# Mutating a minibinder against a HypC/HybG/HupF chaperone

The target is a HypC/HybG/HupF family hydrogenase formation chaperone from Eubacteriales.

Target sequence: MCLGVPVKVLLVDRNDNVAIVDNSGVELRVNISLLSEVSVGEYVMIHAGFAIGKVDLAEARESLKVWKEFIEYVSTYES

Starting binder: HRLERIVELFKELVRLMRKMGYKFSDEELRVIDLVISLGKNLVEIGGEEKDVVNLGKAFFFSDSPEEAKEIAREIAERNGLSDVYDEVVAQ

Backbone model:
């Protein structure tokens, strides 16, 4: 499926159309070929290993706050 | 209560994804409907928190909508909610 939340861009390599993003402390390598402009510090939505859209900071913070509470429940049942 | 909270968190995450411009496929919408319908029924019957969590988890962490639906079906069967599952899938 998808991550369900935006992730922060840590590094951009336009030559390879790749970015490294931060997903709650885990770095992911994602393809950015679908987006014409991506910069370090921006937030993007990920689907199937691709960045599919940029998300403004306010929306990203709101989404991550809700996600963090949901993930706390998930982590309780991952033994 | 915790079960209601988990269902509401899932609904809020879906709402926020739409607000951020994510376009759900028909199959993803079906899974969302399954999670919400089965989640609400688990709240009503006093089901286990783990099952409600695993419904939401199925949407976000499964490899495909088909896998998510299979997880939801298994949870529905364990809780006597196969009729709810069948009704949503038939839409």
């Amino acid at each position: 499926m998808c991550l369900g939340v935006p992730v922060k861009v840590l590094l951009v390599d336009r030559n390879d159309n790749v970015a490294i993003v931060d997903n709650s402390g885990v770095e992911l390598r994602v393809n950015i070929s679908l987006l014409s402009e991506v910069s370090v510090g921006e937030y993007v939505m990920i689907h199937a290993g691709f960045a599919i859209g940029k998300v403004d900071l306010a929306e990203a913070r709101e989404s991550l706050k809700v996600w963090k509470e949901f993930i706390e429940y998930v982590s309780t049942y991952e033994s | 209560h915790r079960l209601e909270r988990i269902v509401e968190l899932f609904k809020e995450l879906v709402r926020l994804m739409r607000k951020m411009g994510y376009k759900f496929s028909d199959e993803e919408l079906r899974v969302i409907d399954l999670v919400i319908s089965l989640g609400k029924n688990l709240v009503e019957i006093g089901g286990e928190e783990k099952d409600v969590v695993n419904l939401g988890k199925a949407f976000f962490f499964s490899d495909s909508p088909e896998e998510a639906k299979e997880i939801a079906r298994e949870i529905a069967e364990r809780n006597g909610l196969s009729d709810v599952y069948d009704e949503v899938v038939a839409q």

Every structure and binding outcome here comes from computation rather than experiment.

## Round 1: R5->K + Y22->I + F59->I

After these mutations, how well is the binder predicted to bind?

Probably less well than the starting design, which remains the running best. On helix 1, K5 loses arginine's salt bridge to target E69. Loop residue I22 reaches target M45 but gives up C2, I52 and a hydrogen bond to H47. On helix 3, I59 shifts from target M1 to L3. The lost polar bonds may explain the decline.

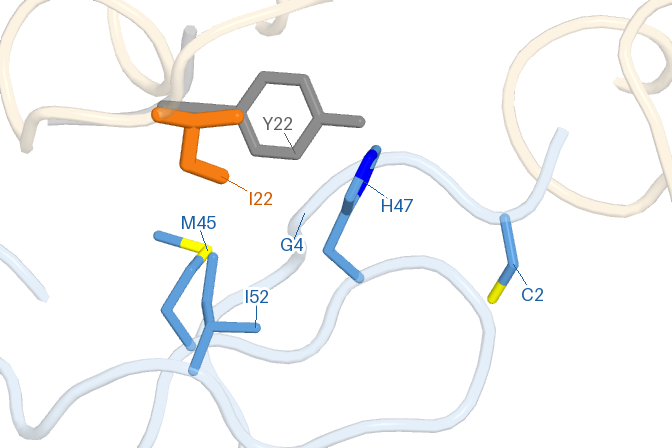
Y22->I near target C2, M45, H47 and I52, with the old side chain gray, the new one orange and target residues blue. Throughout, dashed lines are the polar contacts of just the one model drawn; the text goes by what most predictions agree on, which may be fewer bonds.

## Round 2: I6->Y + S62->R

Does this variant retain less predicted affinity than the running best?

No, it retains about the same, and is not kept. On helix 1, Y6 adds target F70 to the existing Y73 contact, while loop residue R62 loses serine's backbone hydrogen bond to target M1. Gain and loss may cancel.

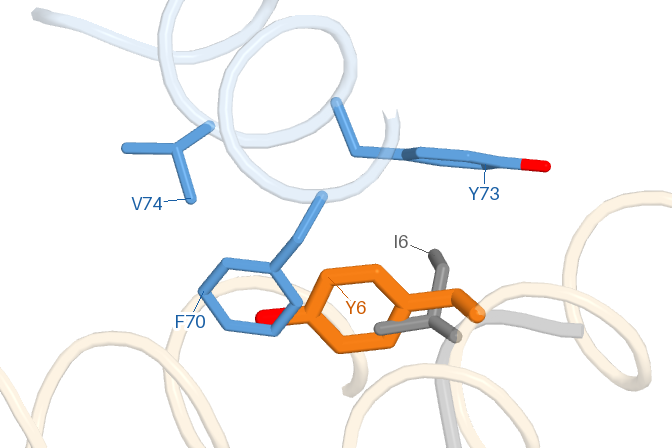
I6->Y beside target F70, Y73 and V74.

## Round 3: L9->F + V53->I

How do these mutations affect modelled recognition of the target?

Recognition suffers greatly, and the pair is dropped. Binder L9 originally rests against target E69 and Y73, and V53, on helix 3, against Y73, V74 and Y77. The variant has no reliable pose, so crowding around Y73 by larger side chains is only a guess.

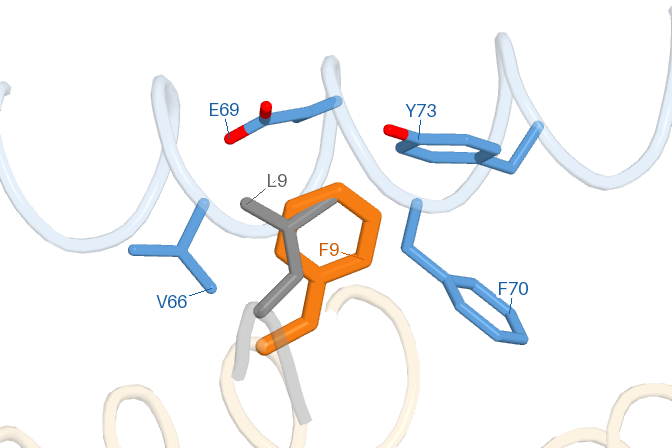
L9->F beside target V66, E69, F70 and Y73.

## Round 4: L9->N + V53->D + G56->W

Will these mutations let the binder engage the target more strongly?

No, far less strongly by prediction, so they are discarded. No dependable pose emerges. Two hydrophobic side chains facing target Y73 become polar, and bulky tryptophan replaces a glycine that grazes target F70. Buried polarity or a clash could be responsible.

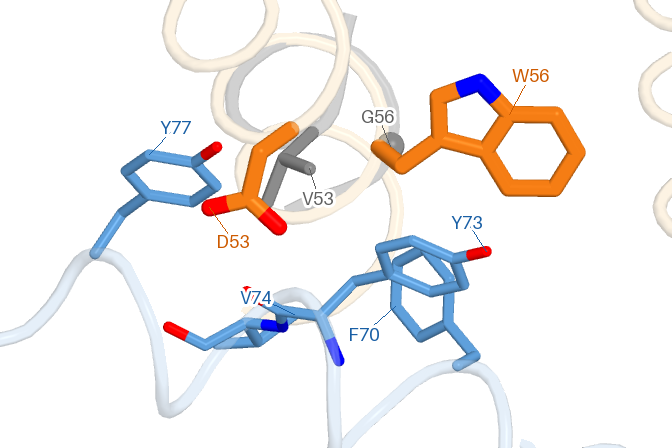
V53->D + G56->W, laid onto the earlier design's pose, near target F70, Y73, V74 and Y77.

## Round 5: R15->I + K57->G

After these mutations, does predicted binding go down?

Yes, it goes down, and the starting design stays. Binder R15 and K19 both lose salt bridges to target E62, while G57 forfeits lysine's packing on target V74 and bridge to E78. Removing positive charges opposite these glutamates plausibly hurts, as may placing flexible glycine in a helix.

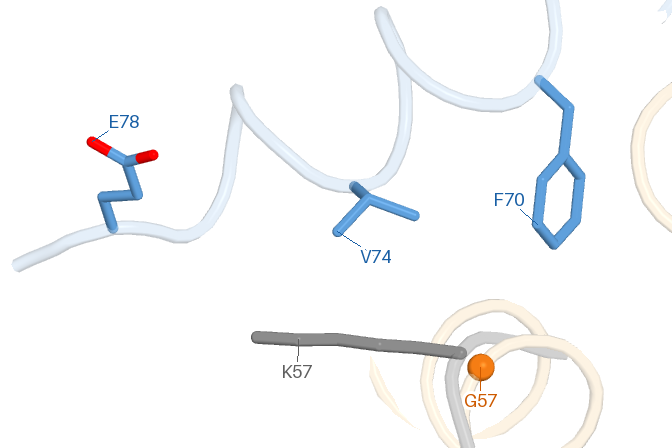
K57->G near target F70, V74 and E78.

## Round 6: R2->K + F60->Q + D63->E

How well is the binder expected to bind with these changes?

Probably far less well, so none is kept. The pose becomes uncertain. The loop swaps, at R2 by target Y73 and D63 by target M1, preserve charge. Suspicion falls on polar Q60, which replaces a helix 3 ring lying against target G4, W67 and F70.

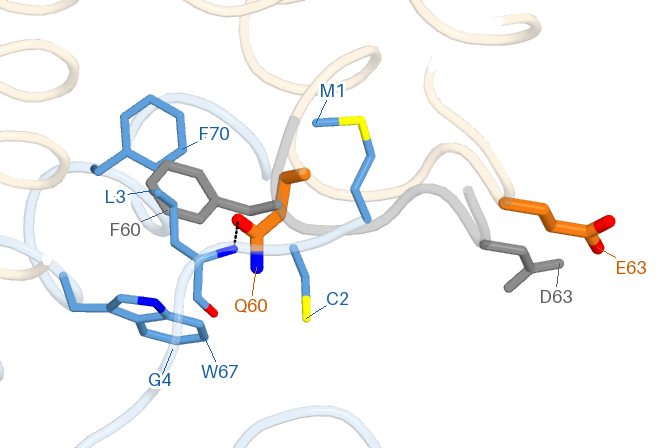
F60->Q + D63->E near target M1, L3, G4, W67 and F70.

## Round 7: L16->F + M20->F

Does this variant have less predicted affinity than the running best?

No, it has more, and becomes the running best. On helix 1, F20 keeps methionine's contacts with target P6, M45, V55, E59 and S63. F16 keeps target E62 and S63 but leaves V66, which binder L9 picks up. Rigid rings may fill this surface more snugly, though neither is tested alone.

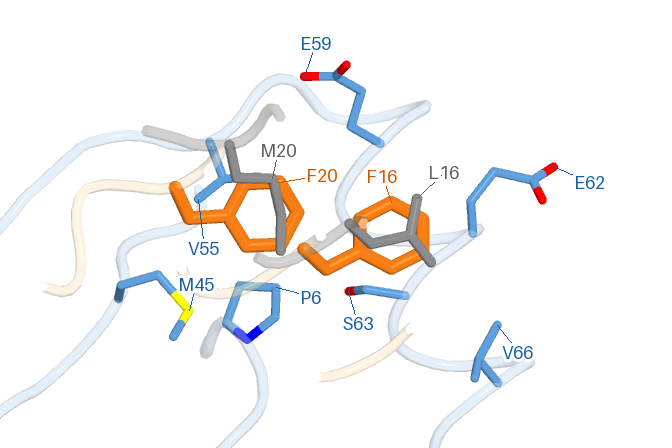
M20->F + L16->F against target P6, M45, V55, E59, E62, S63 and V66.

## Round 8: I6->P + L13->H

What do these mutations do to modelled recognition?

Recognition improves, and both join the running best. Binder P6 still touches target Y73, near the start of helix 1, where proline is more easily tolerated. H13 gives up leucine's contacts with target V66 and F70, keeps W67, and hydrogen-bonds to the backbone of target L3 and G4. Satisfying those backbone groups may be what pays for a polar residue here.

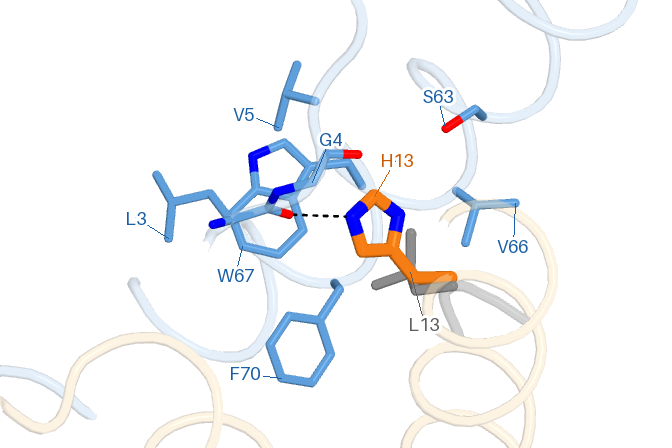
L13->H among target L3, G4, V66, W67 and F70.

## Round 9: L9->N + F20->S

Is this variant predicted to engage the target more strongly?

No, much less strongly, and it is set aside. No trustworthy pose remains. In the running best, L9 covers target V66, E69, F70 and Y73, while F20 sits against target P6, M45 and V55. Small polar replacements presumably leave both patches poorly covered.

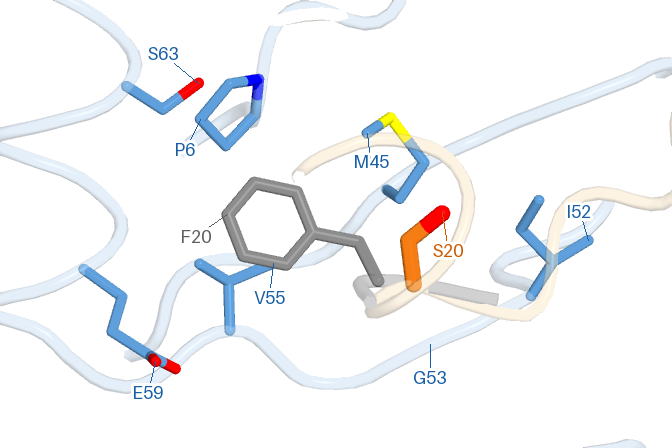
F20->S, laid onto the earlier design's pose, near target P6, M45, V55, E59 and S63.

## Round 10: K57->V + F60->V

With these mutations, does computed binding fall?

Yes, it falls sharply, and neither is kept. Binder V57 still touches target V74 but cannot form the salt bridge to E78. V60 retains target L3 and W67, losing F70 and a backbone hydrogen bond to M1. Binder H13 also loses its bond to target G4. Valine seems too short to stand in for the ring.

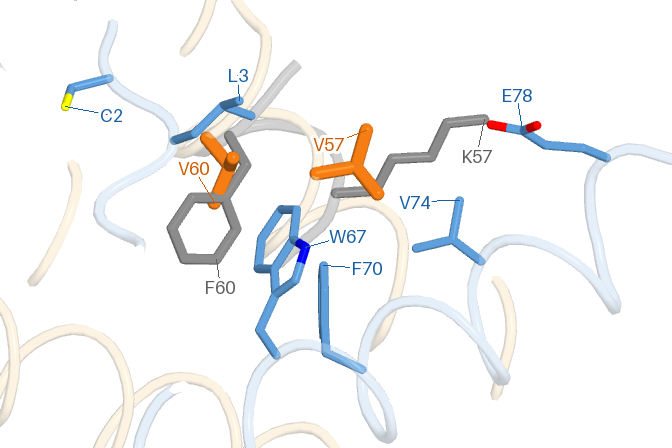
F60->V + K57->V near target L3, W67, F70, V74 and E78.

## Round 11: F16->N + K19->R + E28->L

After these mutations, how does predicted binding compare?

It is probably far weaker, so the running best stands. Binder N16 keeps target S63 but loses E59 and E62. R19, though still positive, loses lysine's salt bridge to target E59. On helix 2, L28 moves from target M1 to L3. Binder H13 loses target W67 and its bond to G4, suggesting that helix 1 sits less securely.

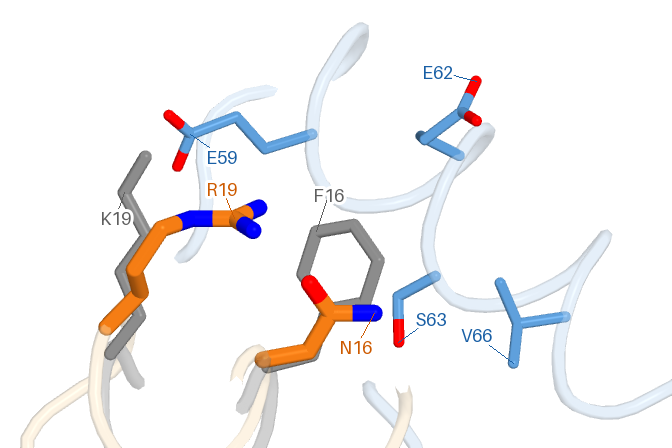
F16->N + K19->R near target E59, E62, S63 and V66.

## Round 12: F60->L + F61->I

Does this variant retain less modelled affinity than the running best?

Yes, it retains less, and is dropped. Binder L60 holds target W67 and F70 but loses L3 and the backbone bond to M1. I61 merely brushes target L3, abandoning W67 and I71. Hydrophobicity alone appears insufficient here without the rings' breadth.

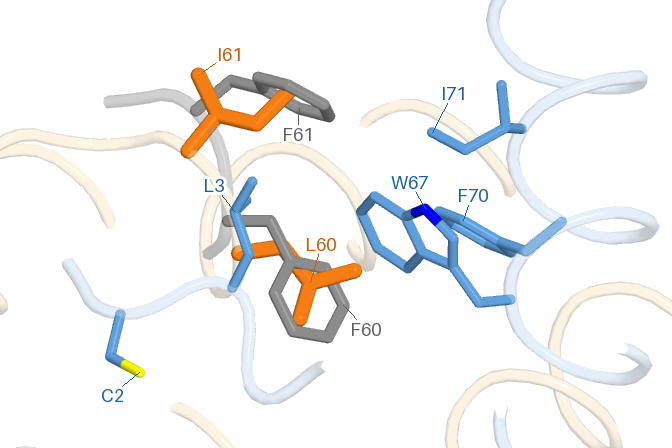
F60->L + F61->I near target L3, W67, F70 and I71.

## Round 13: E12->H + K19->Q + F59->W

What is the predicted effect of these mutations on recognition?

Recognition suffers badly, and the variant is not kept. Binder H12 preserves contact with target V66, but neutral Q19 loses the salt bridge to target E59, and the larger W59 no longer rests on target M1. Binder H13 again loses target W67 and its bond to G4. These losses may compound.

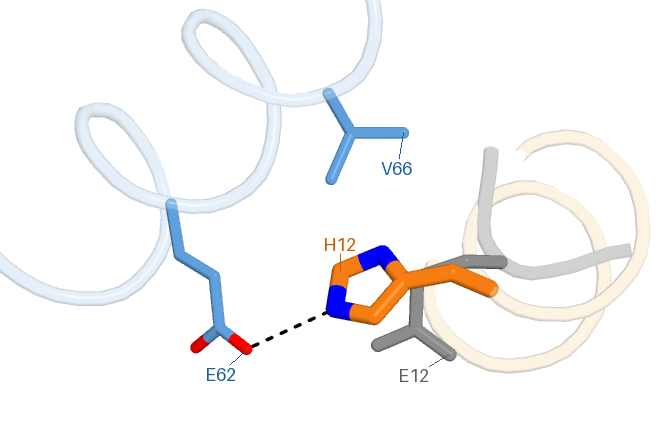
E12->H beside target E62 and V66.

## Round 14: F16->N + E28->S

Will this pair make the modelled binder engage more strongly?

No, less strongly, so the running best is unchanged. Binder N16 again keeps only target S63, and short S28 loses target M1. Both variants containing N16 decline, which suggests, without proving, that the ring matters.

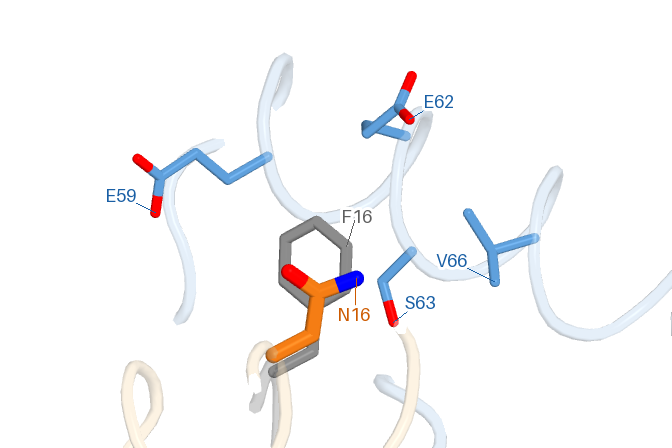
F16->N near target E59, E62, S63 and V66.

## Round 15: K19->Y + F61->V

After these mutations, is binding expected to go down?

Yes, it goes down, and both are discarded. Binder Y19 packs against target E59 but has no charge to pair with it. V61 loses target L3, W67 and I71, echoing the retreat of isoleucine at that position. Either loss could account for the drop.

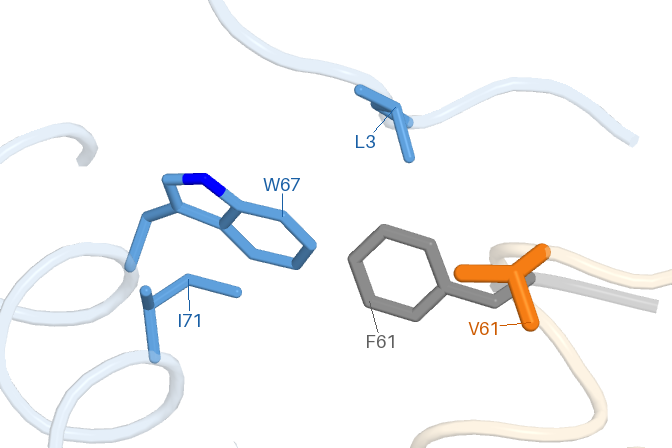
F61->V near target L3, W67 and I71.

## Round 16: H1->N + E49->I + G56->P

With these mutations, how well is the binder predicted to bind?

Probably better than before, and all are carried forward. Binder N1 just grazes target Y73. On helix 3, I49 keeps packing on target Y77 but loses its hydrogen bond and the Y73 contact, while P56 settles against target F70, which glycine hardly reaches. That added nonpolar contact may help, but binder K50 and V53 also leave Y77, so the contacts do not fully explain the gain.

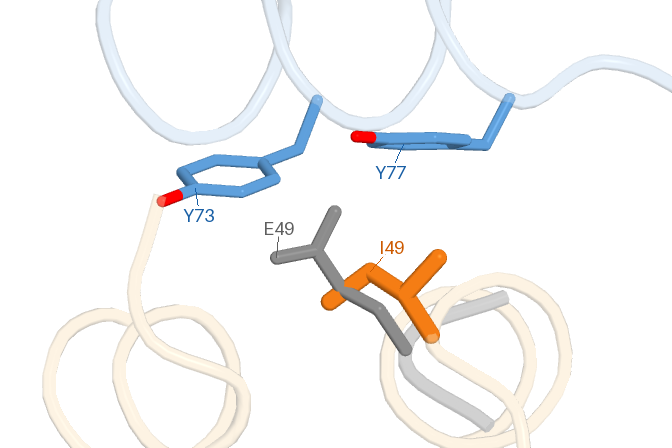
E49->I beside target Y73 and Y77.

## The resulting design

The best design overall carries H1->N + I6->P + L13->H + L16->F + M20->F + E49->I + G56->P. It is predicted to bind far better than the start, with a confidently modelled interface.

Final binder: NRLERPVELFKEHVRFMRKFGYKFSDEELRVIDLVISLGKNLVEIGGEIKDVVNLPKAFFFSDSPEEAKEIAREIAERNGLSDVYDEVVAQ

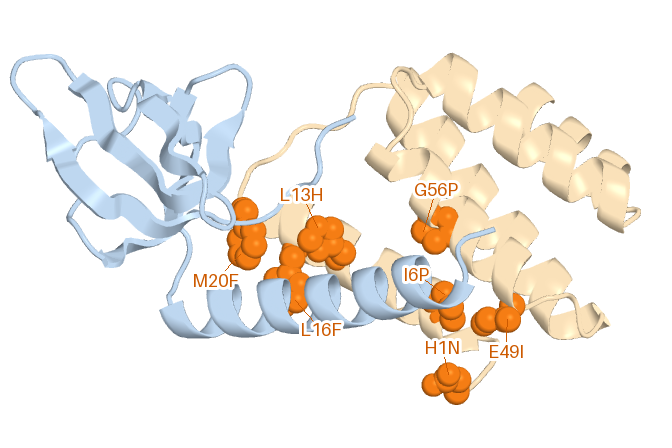
The whole final complex, with the target pale blue, the binder pale orange and side chains that differ from the start as orange spheres.

## What this target wants

The predictions favor hydrophobic coverage from binder helices 1 and 3, supported by well-placed polar bonds. Because mutations always come in groups, individual preferences remain inferences.

On helix 1, they favor leucine at 9 against target V66, F70 and Y73, phenylalanine at 16 along target E59, E62 and S63, and phenylalanine at 20 over target P6, M45 and V55. Histidine at 13 suits the backbone of target L3 and G4, and lysine at 19 pairs with target E59.

On helix 3, they favor phenylalanines at 59, 60 and 61 around target M1, L3, W67, F70 and I71. Compact nonpolar residues at 49, 53 and 56 cover the stretch from target F70 to Y77, with lysine at 57 lying along V74.

They argue against shrinking these rings, putting polar residues at binder positions 9, 16, 20, 53 or 60, and replacing the lysines at 19 and 57. Extra bulk is no general remedy: variants carrying F9 with I53, W56 or W59 are all predicted to bind far worse.